# Nanobody mutations against a bacterial four-helix bundle protein

The target is a bacterial four-helix bundle protein.

Target sequence: MKTANVVKDKSLAFGVRIVRMVRHLLKDSTYAEHPIFAQILKSGTSIGANIREAEHAESIDDFKHKLKIALKEANETLYWLEILFRSNYVSEKEYESMICDCTEINKILVSIINTLNKKSK

Starting nanobody (VHH), numbered sequentially along the chain: QVQLVESGGGLVQAGGSLRLSCTASGRTEDIDSNAWFRQAPGKEREFLATVYWKSGSTYYMDSVKGRFTISRDKGKNTVYLQMDSLKPEDTAVYYCTAREYDGDRARYWGQGTQVTVSS

The predicted pose of the binder on its target:
């Protein structure tokens, strides 16, 4: 199975943004805050990883499953972004920008999954 | 650079009130937000409340929601924390912070002001 280049490119770029955001958070943090930053680092970078893994799916059902995992990671990342924002870890500009990018990826994944569901045999 | 100075701390009886002030100086035109933190002896630093300057949105931790109110006077570059119904567990050093709008920049911290709530 082949995933669209647009979602692969966007999810990679988003993962890089997550890494850069977390790097800056760690510069001004206490040890107790690191577990939260580790959670968003993992979920935010796993979106693209699962999208790339879906290209090696063994069936249409396996392909959908891998994309649903990526969707789960995107939803988790949206939650952590809101936590970071409401706790004043990120600026309003960065929060809105990151939410926009993650939501766009989320919508693309949903669209692909819905198309596959309509074409199920 | 932004410099932050807190004032208004002190000793107060349980059930009482205090108003903390935090005045910003330096390059204040790019401030995105202010937040209050506190740290009790032997405990980790705790986020309390934030105000975002552009939207005006405020957020509070549940432990202080309804008792504490964050507000700002943009004309004076001052942020306030009104603390009502104080409890002995509110005893801590209180820190004002600021974050710049355009950045991956670290948060600026004041030196802190002591609040002591006696039972």
């Amino acid at each position: 199975m082949k995933t669209a280049n647009v979602v692969k490119d966007k999810s990679l770029a988003f993962g890089v943004r997550i890494v850069r955001m977390v790097r800056h958070l760690l510069k001004d943090s206490t040890y107790a805050e690191h577990p939260i930053f580790a959670q968003i680092l993992k979920s935010g970078t796993s979106i693209g990883a699962n999208i790339r893994e879906a290209e090696h799916a063994e069936s249409i059902d396996d392909f959908k499953h891998k994309l649903k995992i990526a969707l789960k990671e995107a939803n988790e990342t949206l939650y952590w972004l809101e936590i970071l924002f409401r706790s004043n870890y990120v600026s309003e500009k960065e929060y809105e920008s990151m939410i926009c990018d993650c939501t766009e990826i989320n919508k693309i994944l949903v669209s692909i999954i819905n198309t596959l569901n309509k074409k199920s045999k | 650079q932004v410099q932050l100075v807190e004032s208004g701390g002190g000793l107060v009886q349980a059930g009482g009130s205090l108003r903390l002030s935090c005045t910003a100086s330096g390059r204040t035109e790019d401030i995105d937000s202010n937040a209050w933190f506190r740290q009790a002896p032997g405990k980790e630093r705790e986020f309390l409340a934030t105000v975002y300057w552009k939207s005006g949105s405020t957020y509070y931790m549940d432990s202080v929601k309804g008792r504490f109110t964050i507000s700002r006077d943009k004309g004076k570059n001052t942020v306030y924390l009104q603390m009502d119904s104080l409890k002995p567990e509110d005893t801590a050093v209180y820190y004002c912070t600021a974050r710049e709008y355009d950045g991956d920049r670290a948060r600026y911290w004041g030196q802190g002001t002591q609040v002591t709530v006696s039972s």

All structures and outcomes here are computed predictions, and none reflects a measured affinity.

## CDR3 and CDR1 at the target's Asn88–Ser91 loop

Round 1 makes p.Arg99Ile in CDR3, which is predicted to be beneficial. Arg99 hydrogen-bonds to the backbone of target Tyr89 and lies against Tyr89 and Val90. Ile99 gives up that bond and rests on target Asn88, Val90 and Ser91, while binder Lys54 gains a salt bridge to target Glu96. A compact, branched hydrophobe probably fits this loop better than a long, charged side chain. The variant becomes the parent, the running best on which further mutations are made.

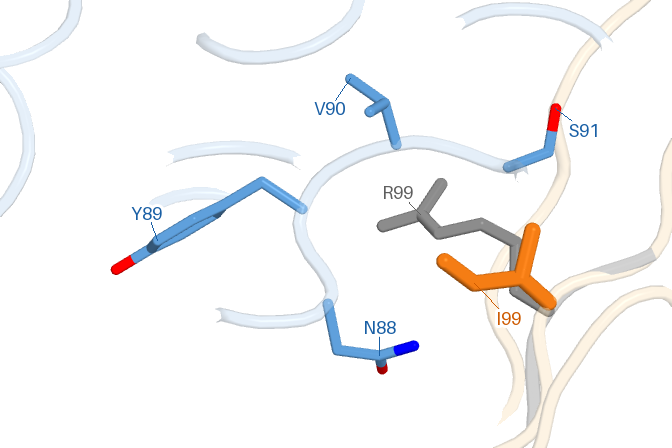
Binder p.Arg99Ile, with the old side chain in gray, the new one in orange, and target Asn88, Tyr89, Val90 and Ser91 in blue. Only one of the repeated predictions is pictured each time, with dashes for its possible hydrogen bonds; a bond that most other predictions lack is treated as absent in the text.

Round 2 introduces p.Asp104Pro in CDR3, and the modelled interaction gets stronger. Asp104 only grazes target His24, and Pro104 has no lasting contact in this model. Nearby, binder Arg105 gains a backbone hydrogen bond with target His24 but leaves Leu25, and binder Tyr52 picks up target Ser91. Proline restricts the backbone, so it may help by shaping CDR3. The mutation is carried forward.

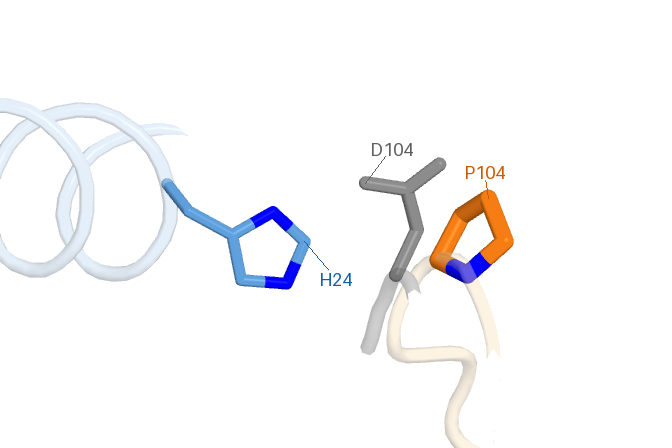
Binder p.Asp104Pro with target His24.

In round 3, p.Ser33Asp in CDR1 is predicted to be strongly deleterious. Ser33 hydrogen-bonds to target Asn88, whereas the variant cannot be placed reliably on the target. Several binder side chains surround Asn88, and a carboxylate is probably costly to bury where a small hydroxyl fits. The parent keeps Ser33.

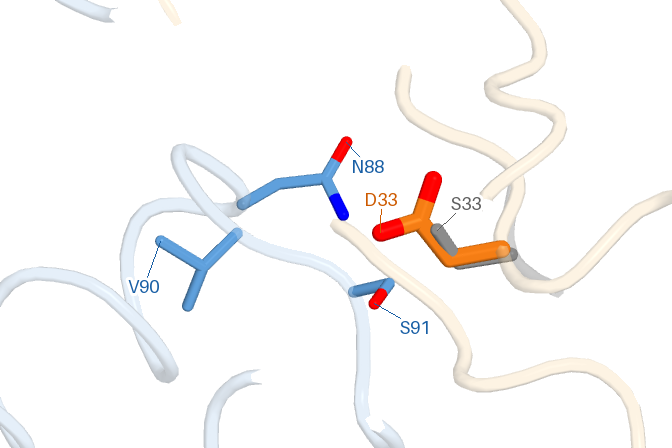
Binder p.Ser33Asp laid onto the parent's pose, with target Asn88, Val90 and Ser91.

## CDR2 and CDR3 along the flanking helices

Round 4 tests p.Lys54Arg/p.Thr58Lys in CDR2, and the pair is predicted to be beneficial. Lys54 forms a salt bridge with target Glu96, while Arg54 merely brushes target Glu92 in this model. Position 58 has no persistent partner before or after. These contacts do not explain the gain, and neither mutation can be credited alone. Both enter the parent.

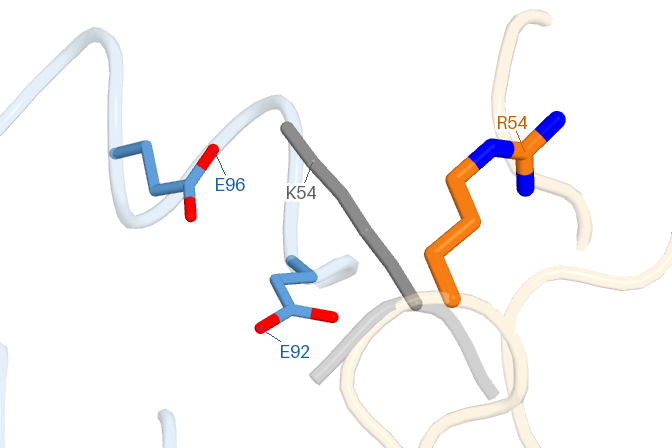
Binder p.Lys54Arg with target Glu92 and Glu96.

With p.Ser57Lys/p.Glu100Leu/p.Tyr101Val/p.Arg105Tyr in round 5, the modelled interaction gets stronger. In CDR3, Arg105 lies against target Met21, His24 and Glu94, forming a salt bridge with the glutamate. Tyr105 keeps those neighbours, hydrogen-bonds to Glu94, and also reaches target Leu25 and Val90. An aromatic ring tipped with a hydroxyl plausibly suits this hydrophobic patch and its polar edge.

In CDR2, Lys57 meets target Phe85, which Ser57 does not. Leu100 and Val101 make no stable contacts, giving up a light touch on target Ser91 and packing against Lys93, respectively. Elsewhere, binder Pro104 gains a backbone-to-backbone hydrogen bond with target Ser91, framework Glu44 bonds to target Thr30, and binder Asp102 loses its salt bridge to target Lys93. The benefit belongs to the whole set, and all four mutations are kept.

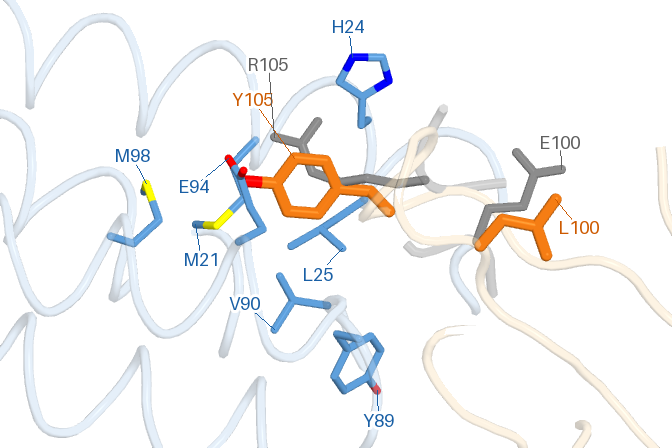
Binder p.Arg105Tyr and p.Glu100Leu with target Met21, His24, Leu25, Tyr89, Val90, Glu94 and Met98.

## The CDR loops at the interface rim

Round 6 tries p.Leu100Phe in CDR3, which is predicted to be neutral. Neither side chain holds a contact with the target, so the larger ring apparently finds nothing to cover. The parent is unchanged.

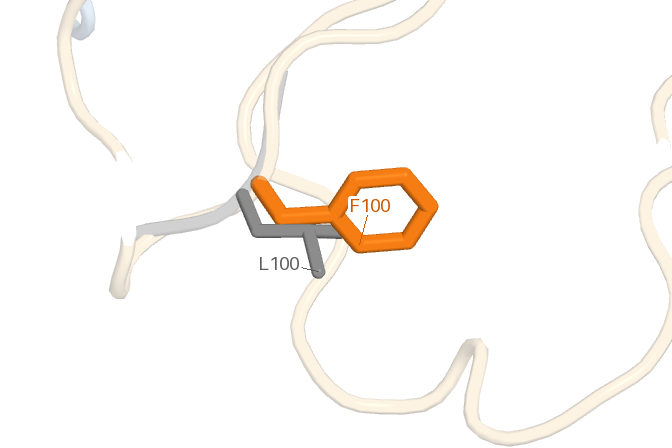
Binder p.Leu100Phe, with no target residue close enough to draw.

In round 7, p.Glu29Ser/p.Gly103Glu leaves the modelled interaction about the same. Position 29 in CDR1 and position 103 in CDR3 lack regular target partners in both designs. Binder Trp109 gains a hydrogen bond to target Asp28, without a clear overall benefit. Neither mutation is adopted.

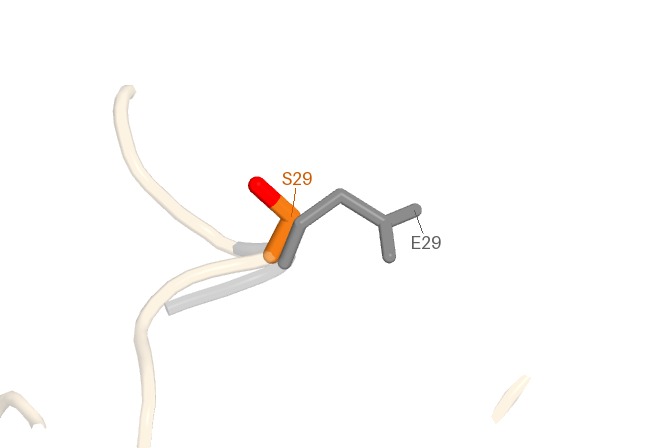
Binder p.Glu29Ser, with no target residue within drawing range.

Round 8 pairs p.Trp53Phe/p.Gly56Asp in CDR2, and the prediction is neutral. Neither position engages the target before or after, although their neighbours Tyr52 and Ser55 do. Framework Phe47 adds a contact with target Asn88, to little apparent effect. The parent stays as it is.

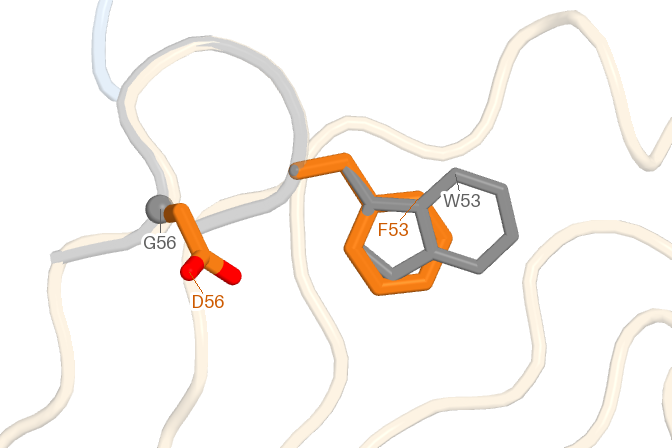
Binder p.Trp53Phe/p.Gly56Asp, with no target residue near enough to show.

## Around target Asn88 and along CDR3

Round 9 makes p.Thr50Lys/p.Arg107Lys, and the modelled interaction gets much weaker. In the parent, Thr50 of CDR2 touches and hydrogen-bonds to target Asn88, while Arg107 of CDR3 bonds to that residue's side chain and backbone. The variant yields no trustworthy pose. Lysine may be too long for position 50, and at 107 it lacks arginine's spread of hydrogen-bond donors, but the two effects cannot be separated. Both mutations are discarded.

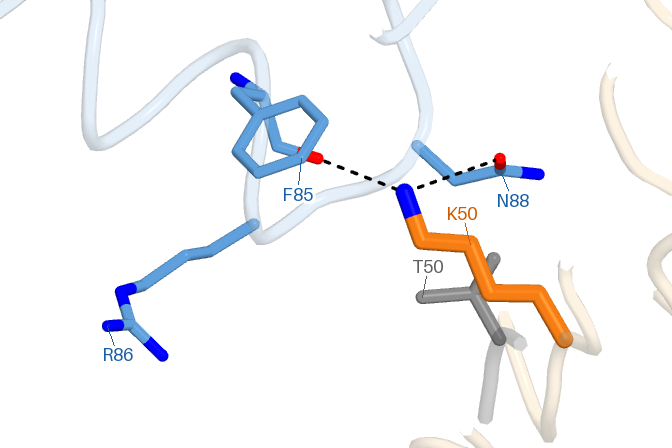
Binder p.Thr50Lys with target Phe85, Arg86 and Asn88.

In round 10, p.Arg107His is predicted to be neutral. Like arginine, His107 hydrogen-bonds to the side chain and backbone of target Asn88. It also bonds to target Tyr31 and sits against Tyr31 and Tyr89, although these additions bring no clear gain. Preserving the Asn88 bonds may be why histidine is tolerated. Arg107 remains in the parent.

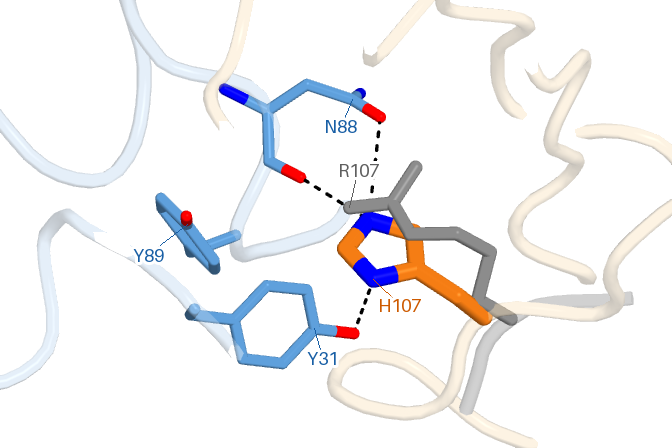
Binder p.Arg107His with target Tyr31, Asn88 and Tyr89.

Round 11 tests p.Ala106His in CDR3, with essentially no change in the modelled interaction. Although it lies between the contacting residues Tyr105 and Arg107, position 106 finds no consistent partner as either alanine or histidine. The mutation is not kept.

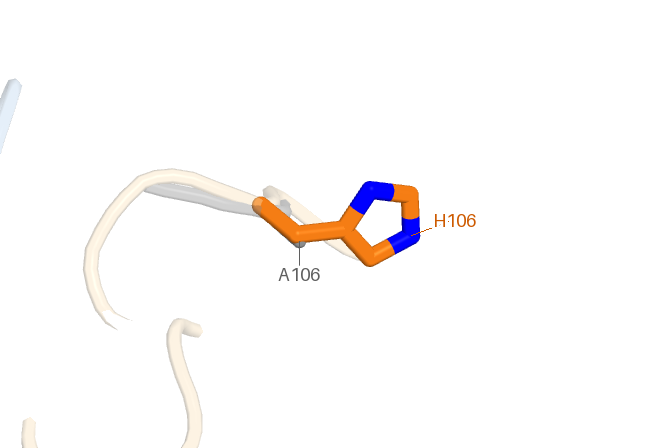
Binder p.Ala106His, with no target residue close enough to draw.

The mutation in round 12, p.Pro104Thr, is predicted to be neutral. Pro104 rests on target Glu94 and shares a backbone hydrogen bond with Ser91, whereas Thr104 only skims target His24. The contacts do not explain why this costs so little. Since threonine does about as well as proline, the gain in round 2 may owe something to removing aspartate and not just to stiffening the loop. Pro104 stays.

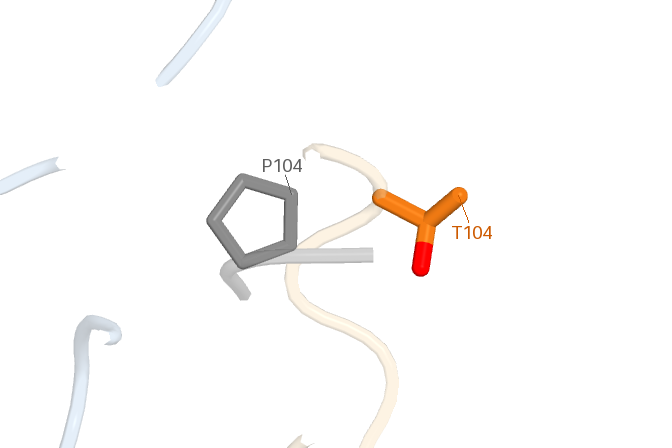
Binder p.Pro104Thr, with the parent laid onto the variant's pose and no target residue near enough to show.

## CDR2 beside target Phe85 and Glu92

Round 13 introduces p.Tyr52Lys/p.Ser55Asn, which is predicted to be strongly deleterious. Tyr52 nestles against target Phe85, Ser91 and Glu92, and hydrogen-bonds to Asn88 and the backbones of Phe85 and Val90. Lys52 retains only the Phe85 contacts. Ser55 hydrogen-bonds to target Glu92, which Asn55 hardly reaches, and binder Arg107 also loses its bonds to target Asn88. A flexible lysine probably cannot replace both ring and hydroxyl, though either mutation may contribute. The parent stands.

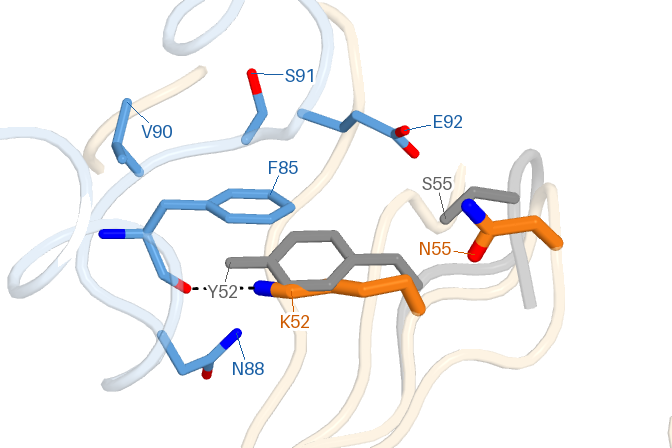
Binder p.Tyr52Lys/p.Ser55Asn with target Phe85, Asn88, Val90, Ser91 and Glu92.

In round 14, the reversion p.Arg54Lys is predicted to be neutral. In the current parent, Arg54 forms a salt bridge with target Glu96, while Lys54 just grazes target Glu92. This reverses the pattern of round 4, suggesting that either residue can make the bridge and that little depends on it. Arg54 is retained.

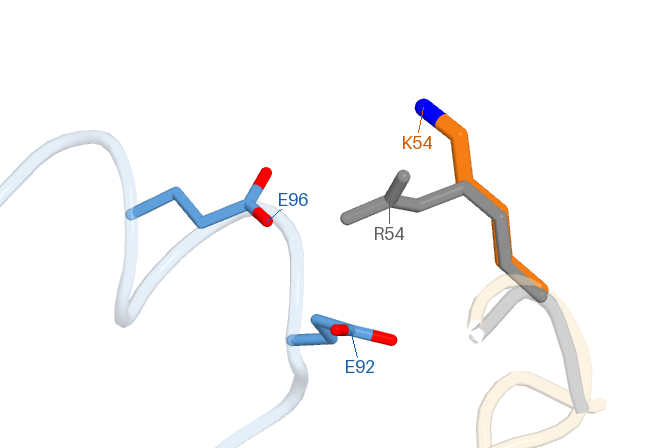
Binder p.Arg54Lys with target Glu92 and Glu96.

## Side chains surrounding the target loop

Round 15 tries p.Arg107Phe, and the modelled interaction gets weaker. Phe107 lies against target Asn88 and Tyr89, but its ring cannot supply arginine's hydrogen bonds to Asn88. Binder Glu44 also loses its bond to target Thr30, and binder Tyr105 leaves target Leu25, while the framework gains contacts with target Tyr31 and Ala32. Together with the histidine result, this suggests that position 107 needs hydrogen bonding more than additional packing. The mutation is dropped.

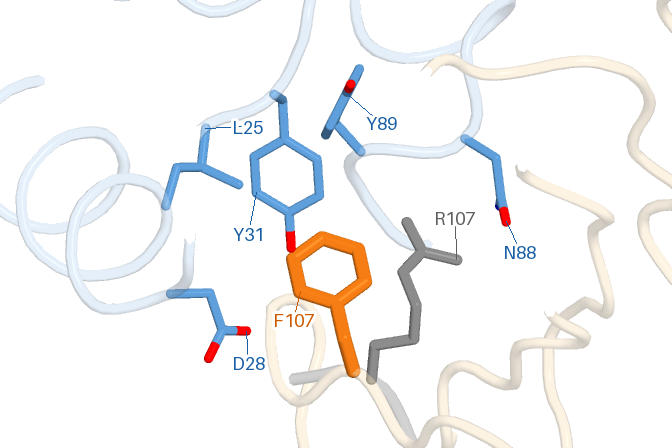
Binder p.Arg107Phe with target Leu25, Asp28, Tyr31, Asn88 and Tyr89.

In round 16, p.Asp32Tyr/p.Tyr105Trp is predicted to be highly deleterious. In the parent, Asp32 of CDR1 touches target Ser91 and hydrogen-bonds to the backbone of Glu92, while Tyr105 covers the patch around target Leu25 and bonds to Glu94. The variant's placement is too uncertain to read new contacts. Both replacements are bulkier and could disrupt these bonds, but neither is tested alone. The parent keeps Asp32 and Tyr105.

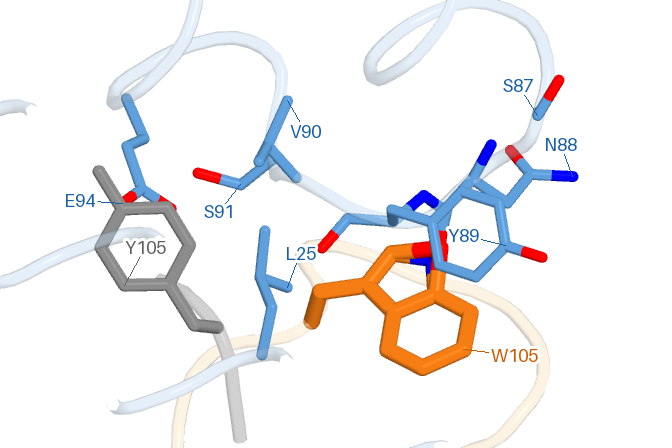
Binder p.Tyr105Trp with target Leu25, Ser87, Asn88, Tyr89, Val90, Ser91 and Glu94.

Round 17 makes p.Tyr52Gly in CDR2, and the modelled interaction becomes far weaker. The tyrosine's network with target Phe85, Asn88, Val90 and Ser91 disappears, leaving a faint contact with Glu92. Binder Ser33 and Thr50 also lose their hydrogen bonds to target Asn88. This single mutation suggests that Tyr52 both grips the loop and keeps neighbouring binder residues aligned with it. The variant is not adopted.

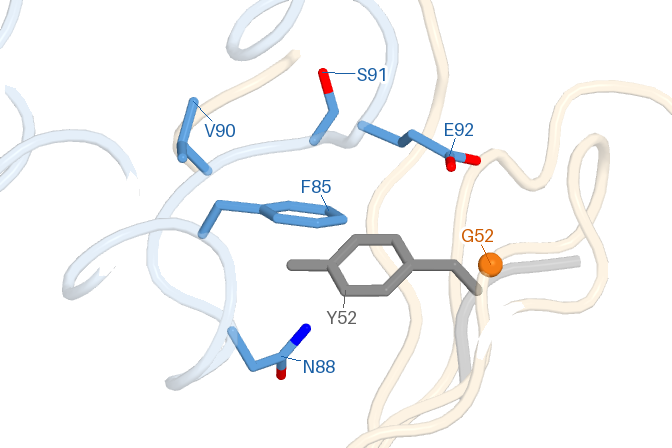
Binder p.Tyr52Gly with target Phe85, Asn88, Val90, Ser91 and Glu92.

## The whole interface

The best design is the parent established in round 5, carrying p.Lys54Arg/p.Ser57Lys/p.Thr58Lys/p.Arg99Ile/p.Glu100Leu/p.Tyr101Val/p.Asp104Pro/p.Arg105Tyr. Its modelled interaction is far stronger than that of the starting nanobody, and its interface is predicted with confidence.

Final sequence: QVQLVESGGGLVQAGGSLRLSCTASGRTEDIDSNAWFRQAPGKEREFLATVYWRSGKKYYMDSVKGRFTISRDKGKNTVYLQMDSLKPEDTAVYYCTAILVDGPYARYWGQGTQVTVSS

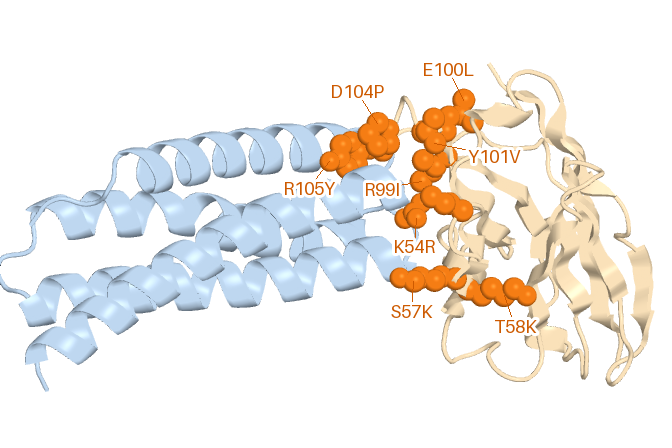
The final complex, with the target in pale blue, the binder in pale orange, and side chains that differ from the start as orange spheres.

The predictions favor a binder that encloses the target's Asn88–Ser91 loop and supplies hydrogen bonds to Asn88. On the binder, this means tyrosine at 52, small hydroxyl-bearing residues at 33 and probably 50, and a hydrogen-bonding side chain such as arginine or histidine at 107. Beside this polar centre, compact, hydrophobic isoleucine is preferred to arginine at 99. Asp32 and Ser55 engage target Glu92, and Tyr105 covers the patch formed by target Met21, Leu25 and Val90, although their individual contributions are not isolated. Proline or threonine serves at 104, and either lysine or arginine at 54.

The predictions disfavor aspartate at binder position 33, removal of the Tyr52 side chain, and a purely nonpolar ring at 107. They also argue against lysines at 50 and 107 together, or larger aromatics at 32 and 105 together. The substitutions tried at 29, 53, 56, 103 and 106, like phenylalanine at 100, make no lasting contact with the target and are expected to offer little.